# Shaping a minibinder against a DUF2023 family protein

The surface this binder covers is made of helices, strands and loops on a DUF2023 family protein from Deferribacterales. It offers a hydrophobic patch of leucines and a tyrosine, a histidine-bearing helix near the N-terminus, and a more polar stretch of strands.

Target sequence: MQVFSHHLYEYKKGLRSLILHTAKAELKPLFEKKLARNEISYFIQDIDDTRLNIFFGDEICVNVVRQFGVSLDKLTDEQDFILGVMLGYDRILQCKRYLSRKTAAKKCGRIAV

Starting binder, 63 residues: MTQEELLEKYVERIKKILKENNGKMSDENLYELLYEMRQELGIHYYAKAQGILMDILEEAEKQ

Here is the predicted structure of the unmutated complex.
């Protein structure tokens, strides 16, 4: 709960518009209740039987994540970039990360020519 | 450093913080840890690091 309280504080203070919080799957109803009581939009992705990822924050940002429809390990390079920017990561670092991933994907043949 | 090597670095840092602070994480240490992890880890590995952090904190509380 300490980490969730920190994330909720960051969002409520306007420090970030979208939060990624990783939690135990058994606590899903608790987090849904807390976010609903605060009138905060959210989208939950199950990872496995024990863990899930909660995206919460601005409804527009949450809807973008919902549209991706894939787990974090299966994001395209473009989706990874968009999400990193929305999560409030350093924009220059995200740009560098995106360009690096595109170069690596081309060399490994991950993206067909 | 690879993302996996960075994850291991942060796991060791979490354990060191708790060892040096009687199994507790101050709000200041938590803020700095999460901020630094967001600078170095990709999103997938940041989520993994949060899960490990949660597990370590819960184990420390049992004691």
């Amino acid at each position: 709960m300490q980490v969730f309280s920190h994330h909720l504080y960051e969002y409520k203070k306007g420090l970030r518009s979208l939060i990624l919080h990783t939690a135990k799957a058994e606590l899903k109803p608790l987090f849904e209740k807390k976010l609903a009581r605060n009138e905060i939009s959210y989208f939950i992705q199950d990872i496995d039987d024990t863990r899930l990822n909660i995206f919460f924050g601005d409804e527009i940002c949450v809807n973008v994540v919902r549209q991706f429809g894939v787990s974090l390990d299966k994001l395209t390079d473009e989706q990874d970039f968009i999400l990193g920017v929305m999560l409030g990561y350093d924009r220059i670092l995200q740009c560098k990360r995106y360009l690096s991933r595109k170069t690596a994907a081309k060399k490994c043949g991950r993206i067909a020519v | 450093m690879t993302q996996e090597e960075l994850l291991e670095k942060y796991v060791e840092r979490i354990k060191k913080i708790l060892k040096e602070n009687n199994g507790k994480m101050s709000d200041e240490n938590l803020y700095e840890l999460l901020y630094e992890m967001r600078q170095e880890l990709g999103i997938h590995y940041y989520a993994k690091a949060q899960g490990i952090l949660m597990d370590i904190l819960e184990e420390a509380e049992k004691q």

At the start, binder L30, Y31 and L34 in helix 2 lie against the target's N-terminal helix, and binder R38 forms a salt bridge with target E10. In binder helix 3, I43 sits on the hydrophobic patch, A47 and Q50 hydrogen-bond to a strand, and D55 and E58 pair with positive charges.

Every structure described here, and every gain, loss or tie, is computed rather than measured. Each mutant is made from and compared with the parent sequence, meaning the best design so far.

## 1. L34T+H44Y+G51Y

Evaluate L34T+H44Y+G51Y: is it predicted to be a better, worse or equivalent binder?

Result: A worse binder. Binder Y51 gains packing on target T22, A23, K24 and R51, but the shorter T34 nearly loses target H6, and Y44 leaves target L72. Binder A47 loses its backbone hydrogen bond and D55 its salt bridge. These losses may outweigh the added packing, and the parent sequence stays.

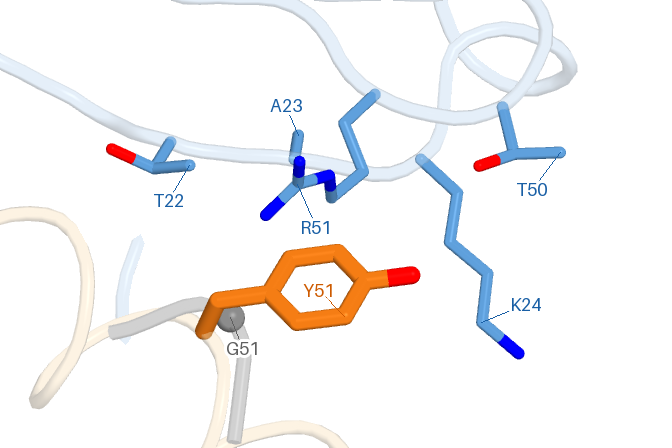
G51Y beside target T22, A23, K24 and R51, with the old side chain gray, the new one orange and target residues blue. In every panel, a dashed line is a polar contact in that particular model; the text counts only contacts that most of the models share.

## 2. Q39A+I52K

Does Q39A+I52K reduce predicted binding to the target?

Result: No, binding holds. Alanine at binder position 39 still rests on target L93, suggesting that the glutamine amide is dispensable. Binder position 52 only grazes target R51 with either side chain. Neither substitution is kept.

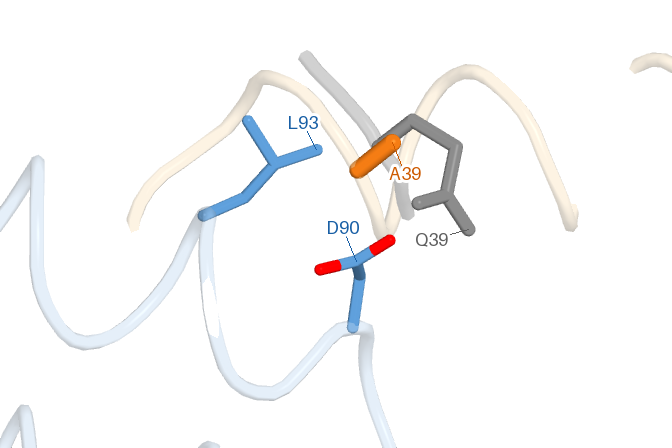
Q39A beside target D90 and L93.

## 3. L34R+A47S

Is L34R+A47S expected to bind worse than the parent sequence?

Result: Yes, it is worse. Binder R34 hydrogen-bonds to target H6 and H7 and pairs with E10, but approaches the positive target R16. Binder S47 bonds to target T22 and N53, while Q50 loses its bond to the target T22 backbone. Repulsion and the cost of burying charge may offset the new bonds.

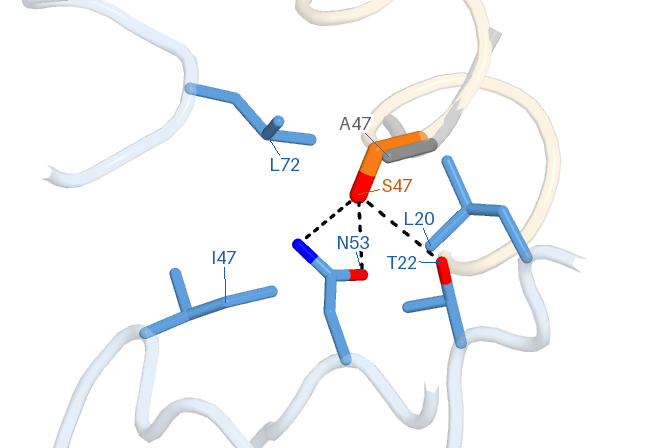
A47S among target T22, I47, N53 and L72.

## 4. Y31N+Y46R

Does Y31N+Y46R give the target a stronger predicted partner?

Result: No, a weaker one. In the parent sequence, binder Y31 lies against target H6, and Y46 brushes target H7, L20 and Y89. Removing both rings may cost packing, but the mutant cannot be placed reliably, so its contacts are unknown.

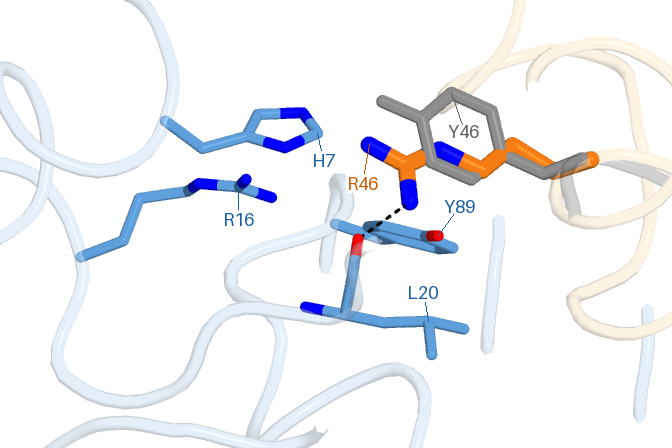
Y46R near target H7, R16, L20 and Y89.

## 5. L30W+A47L

Is L30W+A47L bad news for modelled binding?

Result: Yes, very bad news. Binder L30 ordinarily fits against target Q2 and V3, and A47 lies close enough to target T22 for a backbone hydrogen bond. Both replacements are larger, so crowding is plausible, although no dependable structure emerges to confirm it.

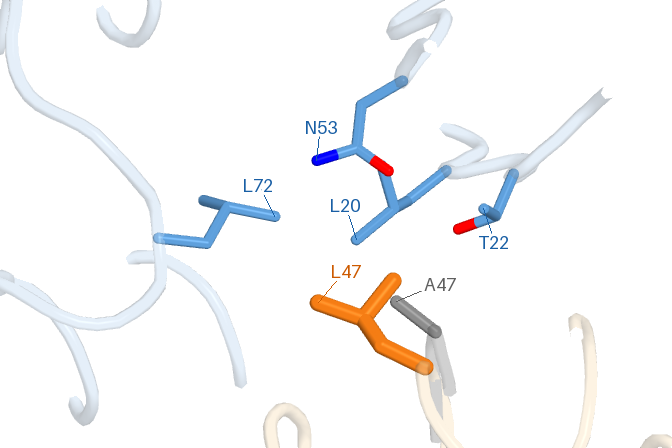
A47L near target L20, T22, N53 and L72.

## 6. M25R+Q39M+I43T

Evaluate M25R+Q39M+I43T: is computed binding better, worse or equivalent?

Result: Worse. The parent sequence has binder M25 bonded through its backbone to target Q2, Q39 against target L93, and I43 on target L72, L83, L87 and Y89. A polar threonine may suit that greasy patch poorly, but the mutant's placement is uncertain and any of the substitutions could contribute.

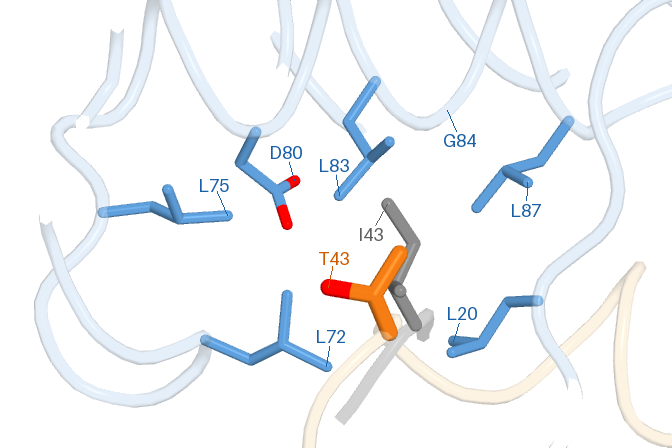
I43T among target L72, D80, L83 and L87.

## 7. A47R

Is A47R predicted to reduce binding?

Result: Yes, it reduces it. The new arginine reaches target I47, and binder Q50 gains contact with target H21, but binder H44 comes off target L72. A long, charged side chain here seems to disturb the neighbouring fit.

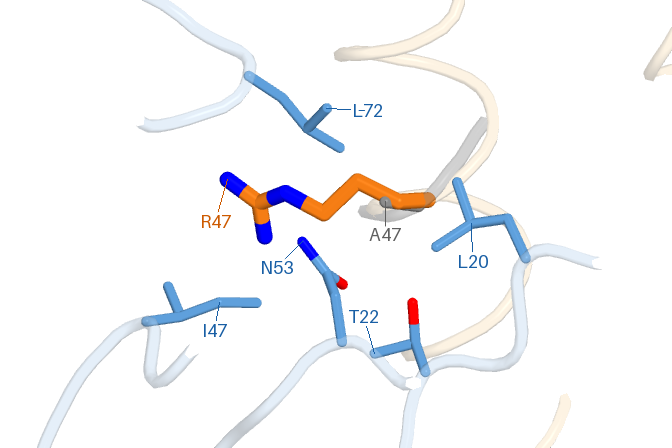
A47R beside target T22, I47, N53 and L72.

## 8. L34I

Is the L34I mutant a worse predicted binder than the parent sequence?

Result: No, it is equivalent. Isoleucine preserves the packing on target H6, and binder Y46 gains a hydrogen bond to target H7. Matching leucine's size and hydrophobicity probably explains the tolerance. The parent sequence keeps L34.

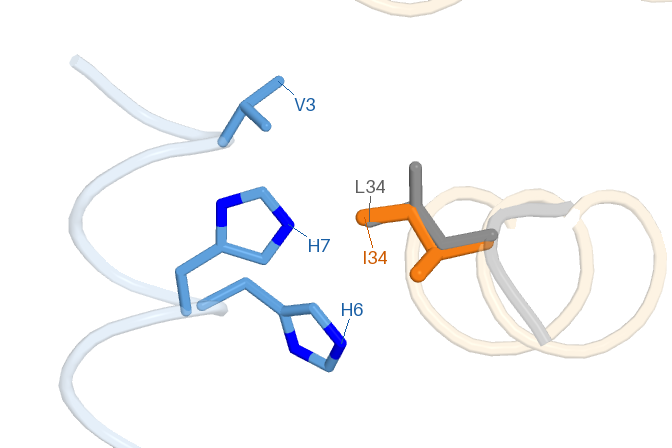
L34I against target V3, H6 and H7.

## 9. M25Q+L34M+L41N

Should we expect a stronger partner from M25Q+L34M+L41N?

Result: No, the prediction is a far weaker one. Before substitution, binder M25 bonds to target Q2, L34 rests on target H6, and loop residue L41 skims target Y89. No trustworthy arrangement is found afterwards, so contacts cannot explain the large drop.

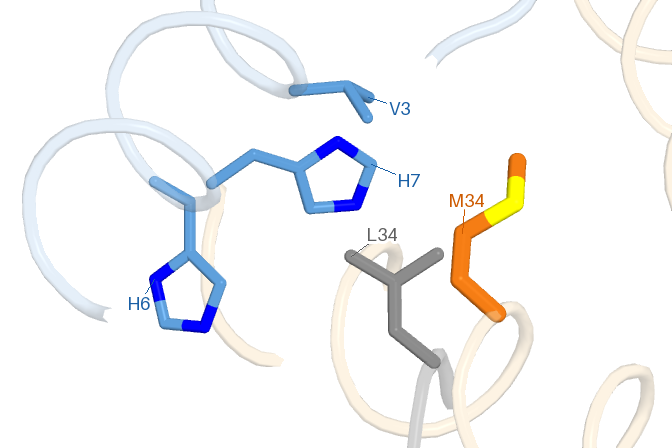
L34M near target V3, H6 and H7.

## 10. M25K+Y31F+L34E

Is M25K+Y31F+L34E bad news for predicted binding?

Result: Yes, it is bad news. Binder Y31 and L34 both cover target H6 in the parent sequence. Phenylalanine keeps the ring, whereas glutamate brings negative charge toward target E10, and lysine adds charge to the loop by target Q2. Repulsion from E10 is one possible cause, but the bound geometry is unresolved.

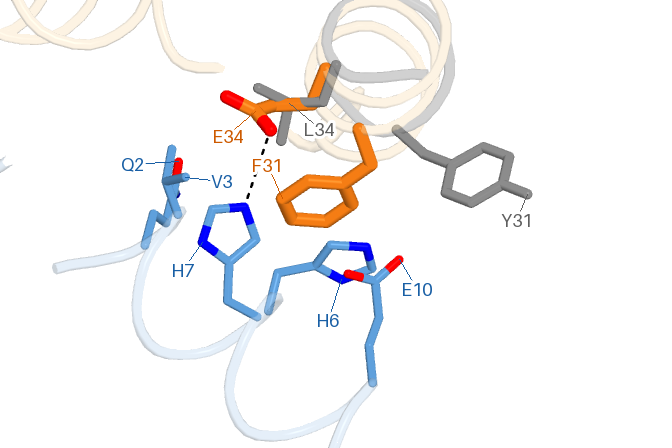
L34E and Y31F near target V3, H6, H7 and E10.

## 11. M25S+Q39H+H44Q

Evaluate M25S+Q39H+H44Q: better, worse or equivalent in modelled binding?

Result: Worse. Binder S25 still hydrogen-bonds to target Q2, while position 39 moves from target L93 to D90. Binder Q44 retains target D73 but loses L72, and binder L34 stops packing on target H6. The thinner hydrophobic contact may account for the decline.

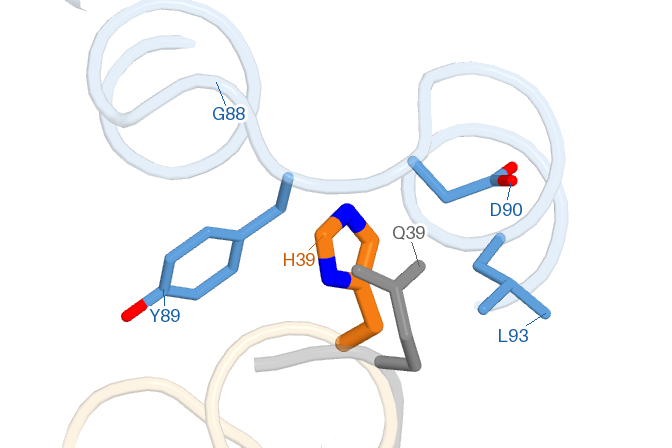
Q39H beside target Y89, D90 and L93.

## 12. E58Q

Does E58Q reduce computed binding?

Result: No, binding holds. Binder position 58 trades its salt bridge with target K24 for a hydrogen bond and still lies against that lysine. A neutral polar partner appears sufficient, but with no gain the substitution is set aside.

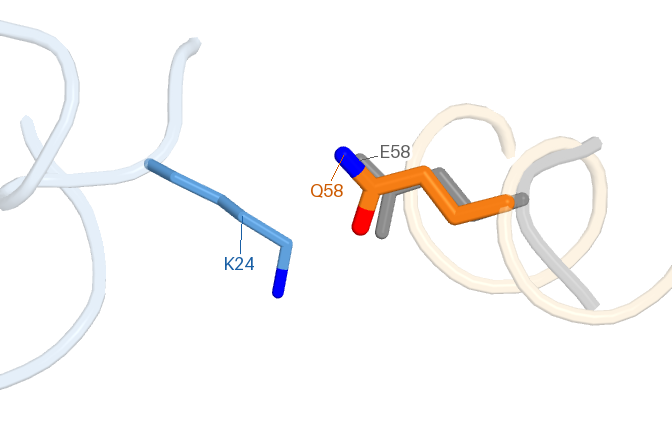
E58Q beside target K24.

## 13. I43P

Is I43P predicted to bind worse than the parent sequence?

Result: No, it is better. Proline gives up target L72, keeps L83, L87 and Y89, and adds G84. New hydrogen bonds link binder R38 to target D90, L41 to target Q94, and Y46 to target H7. Proline often suits a helix's first turn, and here it may steady the start of helix 3 while fitting the patch compactly. I43P joins the parent sequence.

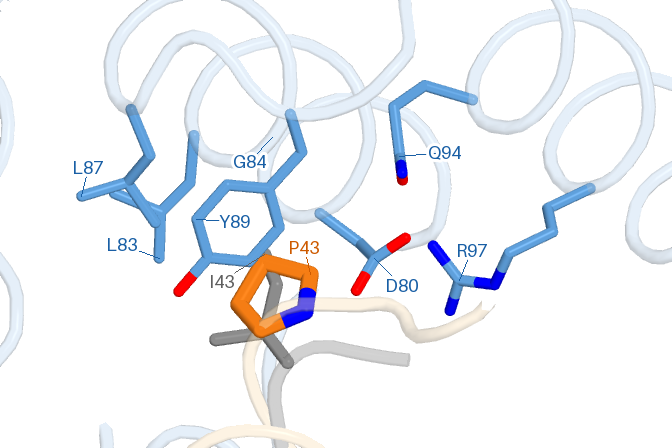
I43P among target L83, G84, L87 and Y89.

## 14. Y10F+K24R

Does Y10F+K24R give the target a stronger modelled partner?

Result: Yes, a stronger one. Binder position 10 in helix 1 loses a hydroxyl, and loop position 24 stays positive. Neither touches the target consistently, before or after, so contacts do not explain the gain. An effect on the binder's own fold is possible. Both substitutions are carried forward.

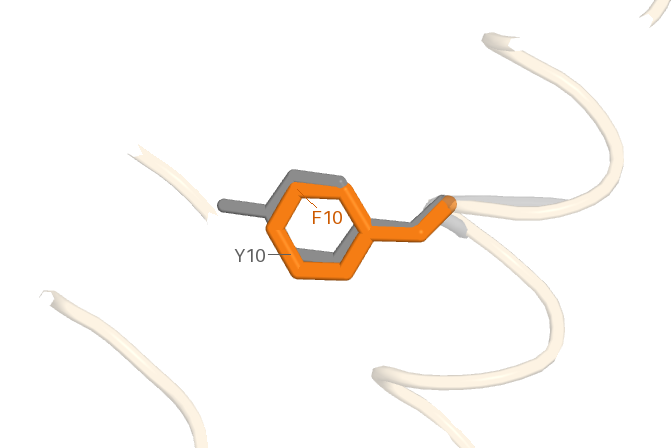
Y10F, with no target residue close enough to draw.

## 15. A47S+M54S

Is A47S+M54S bad news for expected binding?

Result: Yes, it is bad news. Binder S47 hydrogen-bonds to target T22 and N53, but shortening M54 removes its packing on target T22 and A23. The backbone bonds to target D90 and Q94 also disappear, as does the contact of binder P43 with target G84. The new bonds apparently do not compensate.

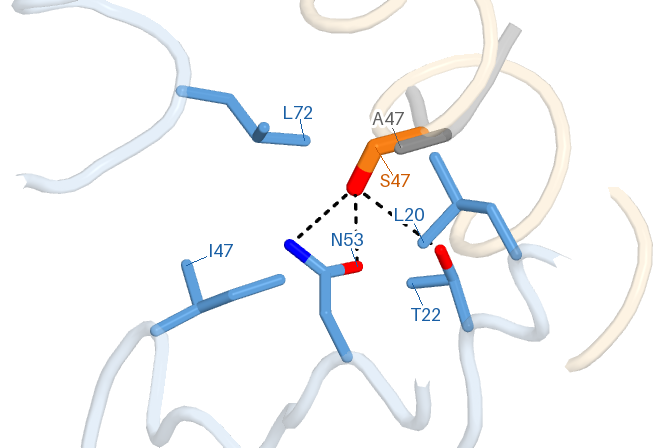
A47S beside target L20, T22 and N53.

## 16. L34I+P43G+A47E

Evaluate L34I+P43G+A47E: a better, worse or equivalent predicted binder?

Result: A worse binder. Binder G43 makes a backbone hydrogen bond to target D80 but lacks proline's packing on the hydrophobic patch. The binder shifts, with E47 reaching target I47, N53 and L72, and I34 meeting target V3 instead of H6. Losing the rigid ring and enlarging position 47 may both unsettle the fit.

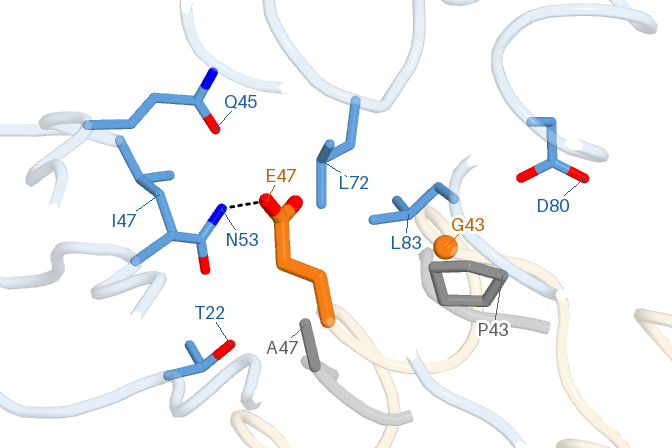
P43G and A47E among target I47, N53, L72, D80 and L83.

## 17. H44E

Does H44E reduce modelled binding?

Result: Yes, it reduces it. Glutamate touches target L72 and D73 as histidine does, but binder P43 leaves target G84 and the backbone bonds to target D90 and Q94 are lost. With the local contacts unchanged, the cost may lie in how this particular mutant seats itself.

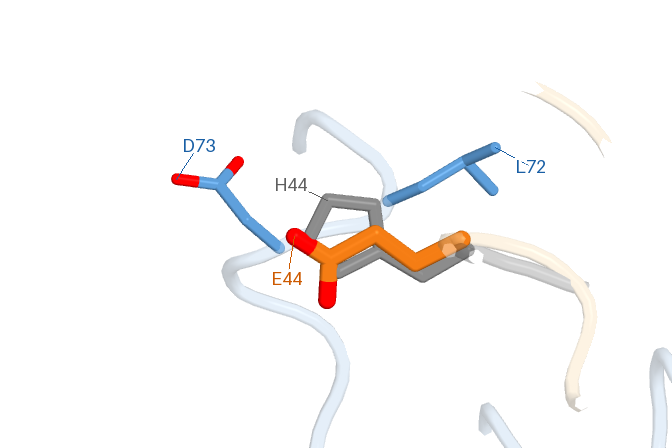
H44E beside target L72 and D73.

## 18. S26A

Is S26A computed to bind worse than the parent sequence?

Result: Yes, it is worse. Either side chain at this binder loop position only grazes target Q2. Farther away, the bonds to target D90 and Q94 vanish, and binder Y46 moves from target Y89 to L20. Serine just before helix 2 could cap that helix, so the effect may be indirect.

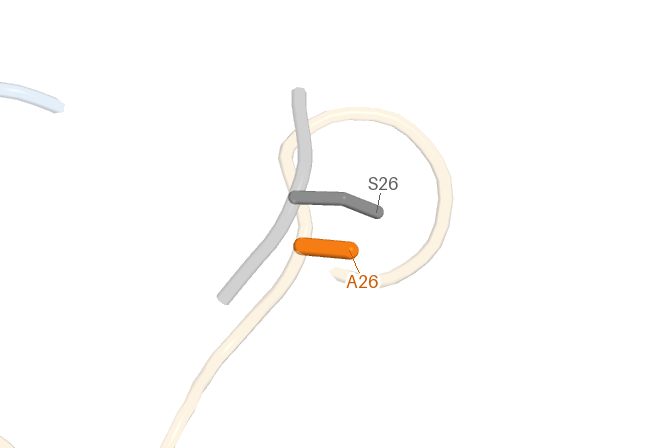
S26A, with no target residue near enough to be shown.

## 19. H44E+A47S+M54S

Does H44E+A47S+M54S give the target a stronger predicted partner?

Result: Yes, a stronger one. Binder E44 stays on target L72 and D73, while S54 only brushes target V3 and T22. Binder S47 now keeps the backbone bond to target T22 alongside its bonds to T22 and N53. Binder L30, Y46 and Q50 gain packing on target H6, H7 and V3, respectively, although binder D27, L41 and Q50 give up hydrogen bonds.

H44E and A47S+M54S each do worse on this same parent sequence, so together they may allow a seating that neither reaches separately. All three substitutions are kept.

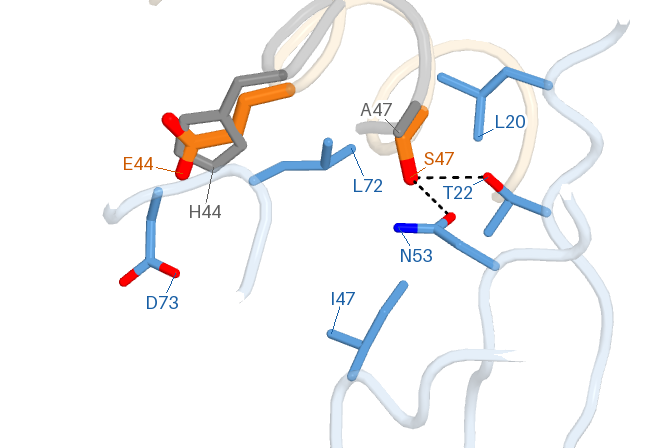
A47S and H44E beside target T22, N53, L72 and D73.

## The final design

Mutant 19 is the best overall and is predicted to bind far better than the start, with a confidently modelled interface. It carries Y10F+K24R+I43P+H44E+A47S+M54S.

Final sequence: MTQEELLEKFVERIKKILKENNGRMSDENLYELLYEMRQELGPEYYSKAQGILSDILEEAEKQ

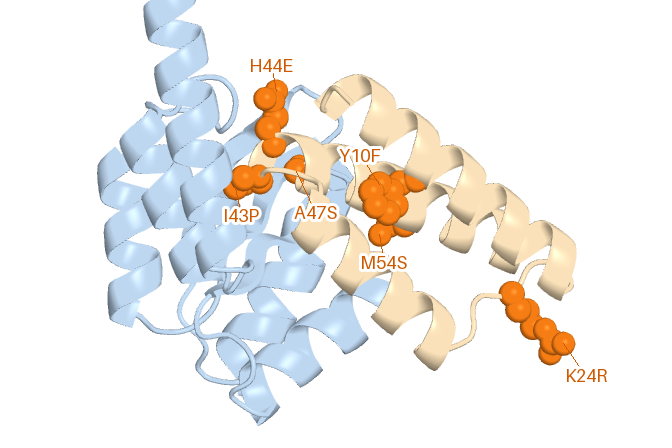
The final complex, with the target pale blue, the binder pale orange and side chains that differ from the start as orange spheres.

## What this target wants from a binder

On the hydrophobic patch of target L83, L87 and Y89, the predictions favor a compact, rigid, nonpolar residue at binder position 43. Proline improves on isoleucine, while mutants containing threonine or glycine fall behind.

Along the target's N-terminal helix, they favor aliphatic residues at binder positions 30 and 34, with leucine or isoleucine acceptable at 34. The best design also retains binder Y31, Y46 and the R38 salt bridge to target E10. Polar or charged residues at 34 look best avoided, though they appear only in combinations.

Against the strands, the predictions favor a small residue at binder position 47, which joins Q50 in bonding to target T22. Every mutant with leucine, arginine or glutamate at 47 fares worse. Serine adds a bond to target N53, but comes out ahead only together with binder E44 and S54, so those substitutions are best treated as a set.

At the edges, binder D55 pairs with target R51, position 58 accepts glutamate or glutamine, and position 39 appears to tolerate alanine. Away from the main contacts, the predictions favor keeping binder S26 and carrying F10 with R24.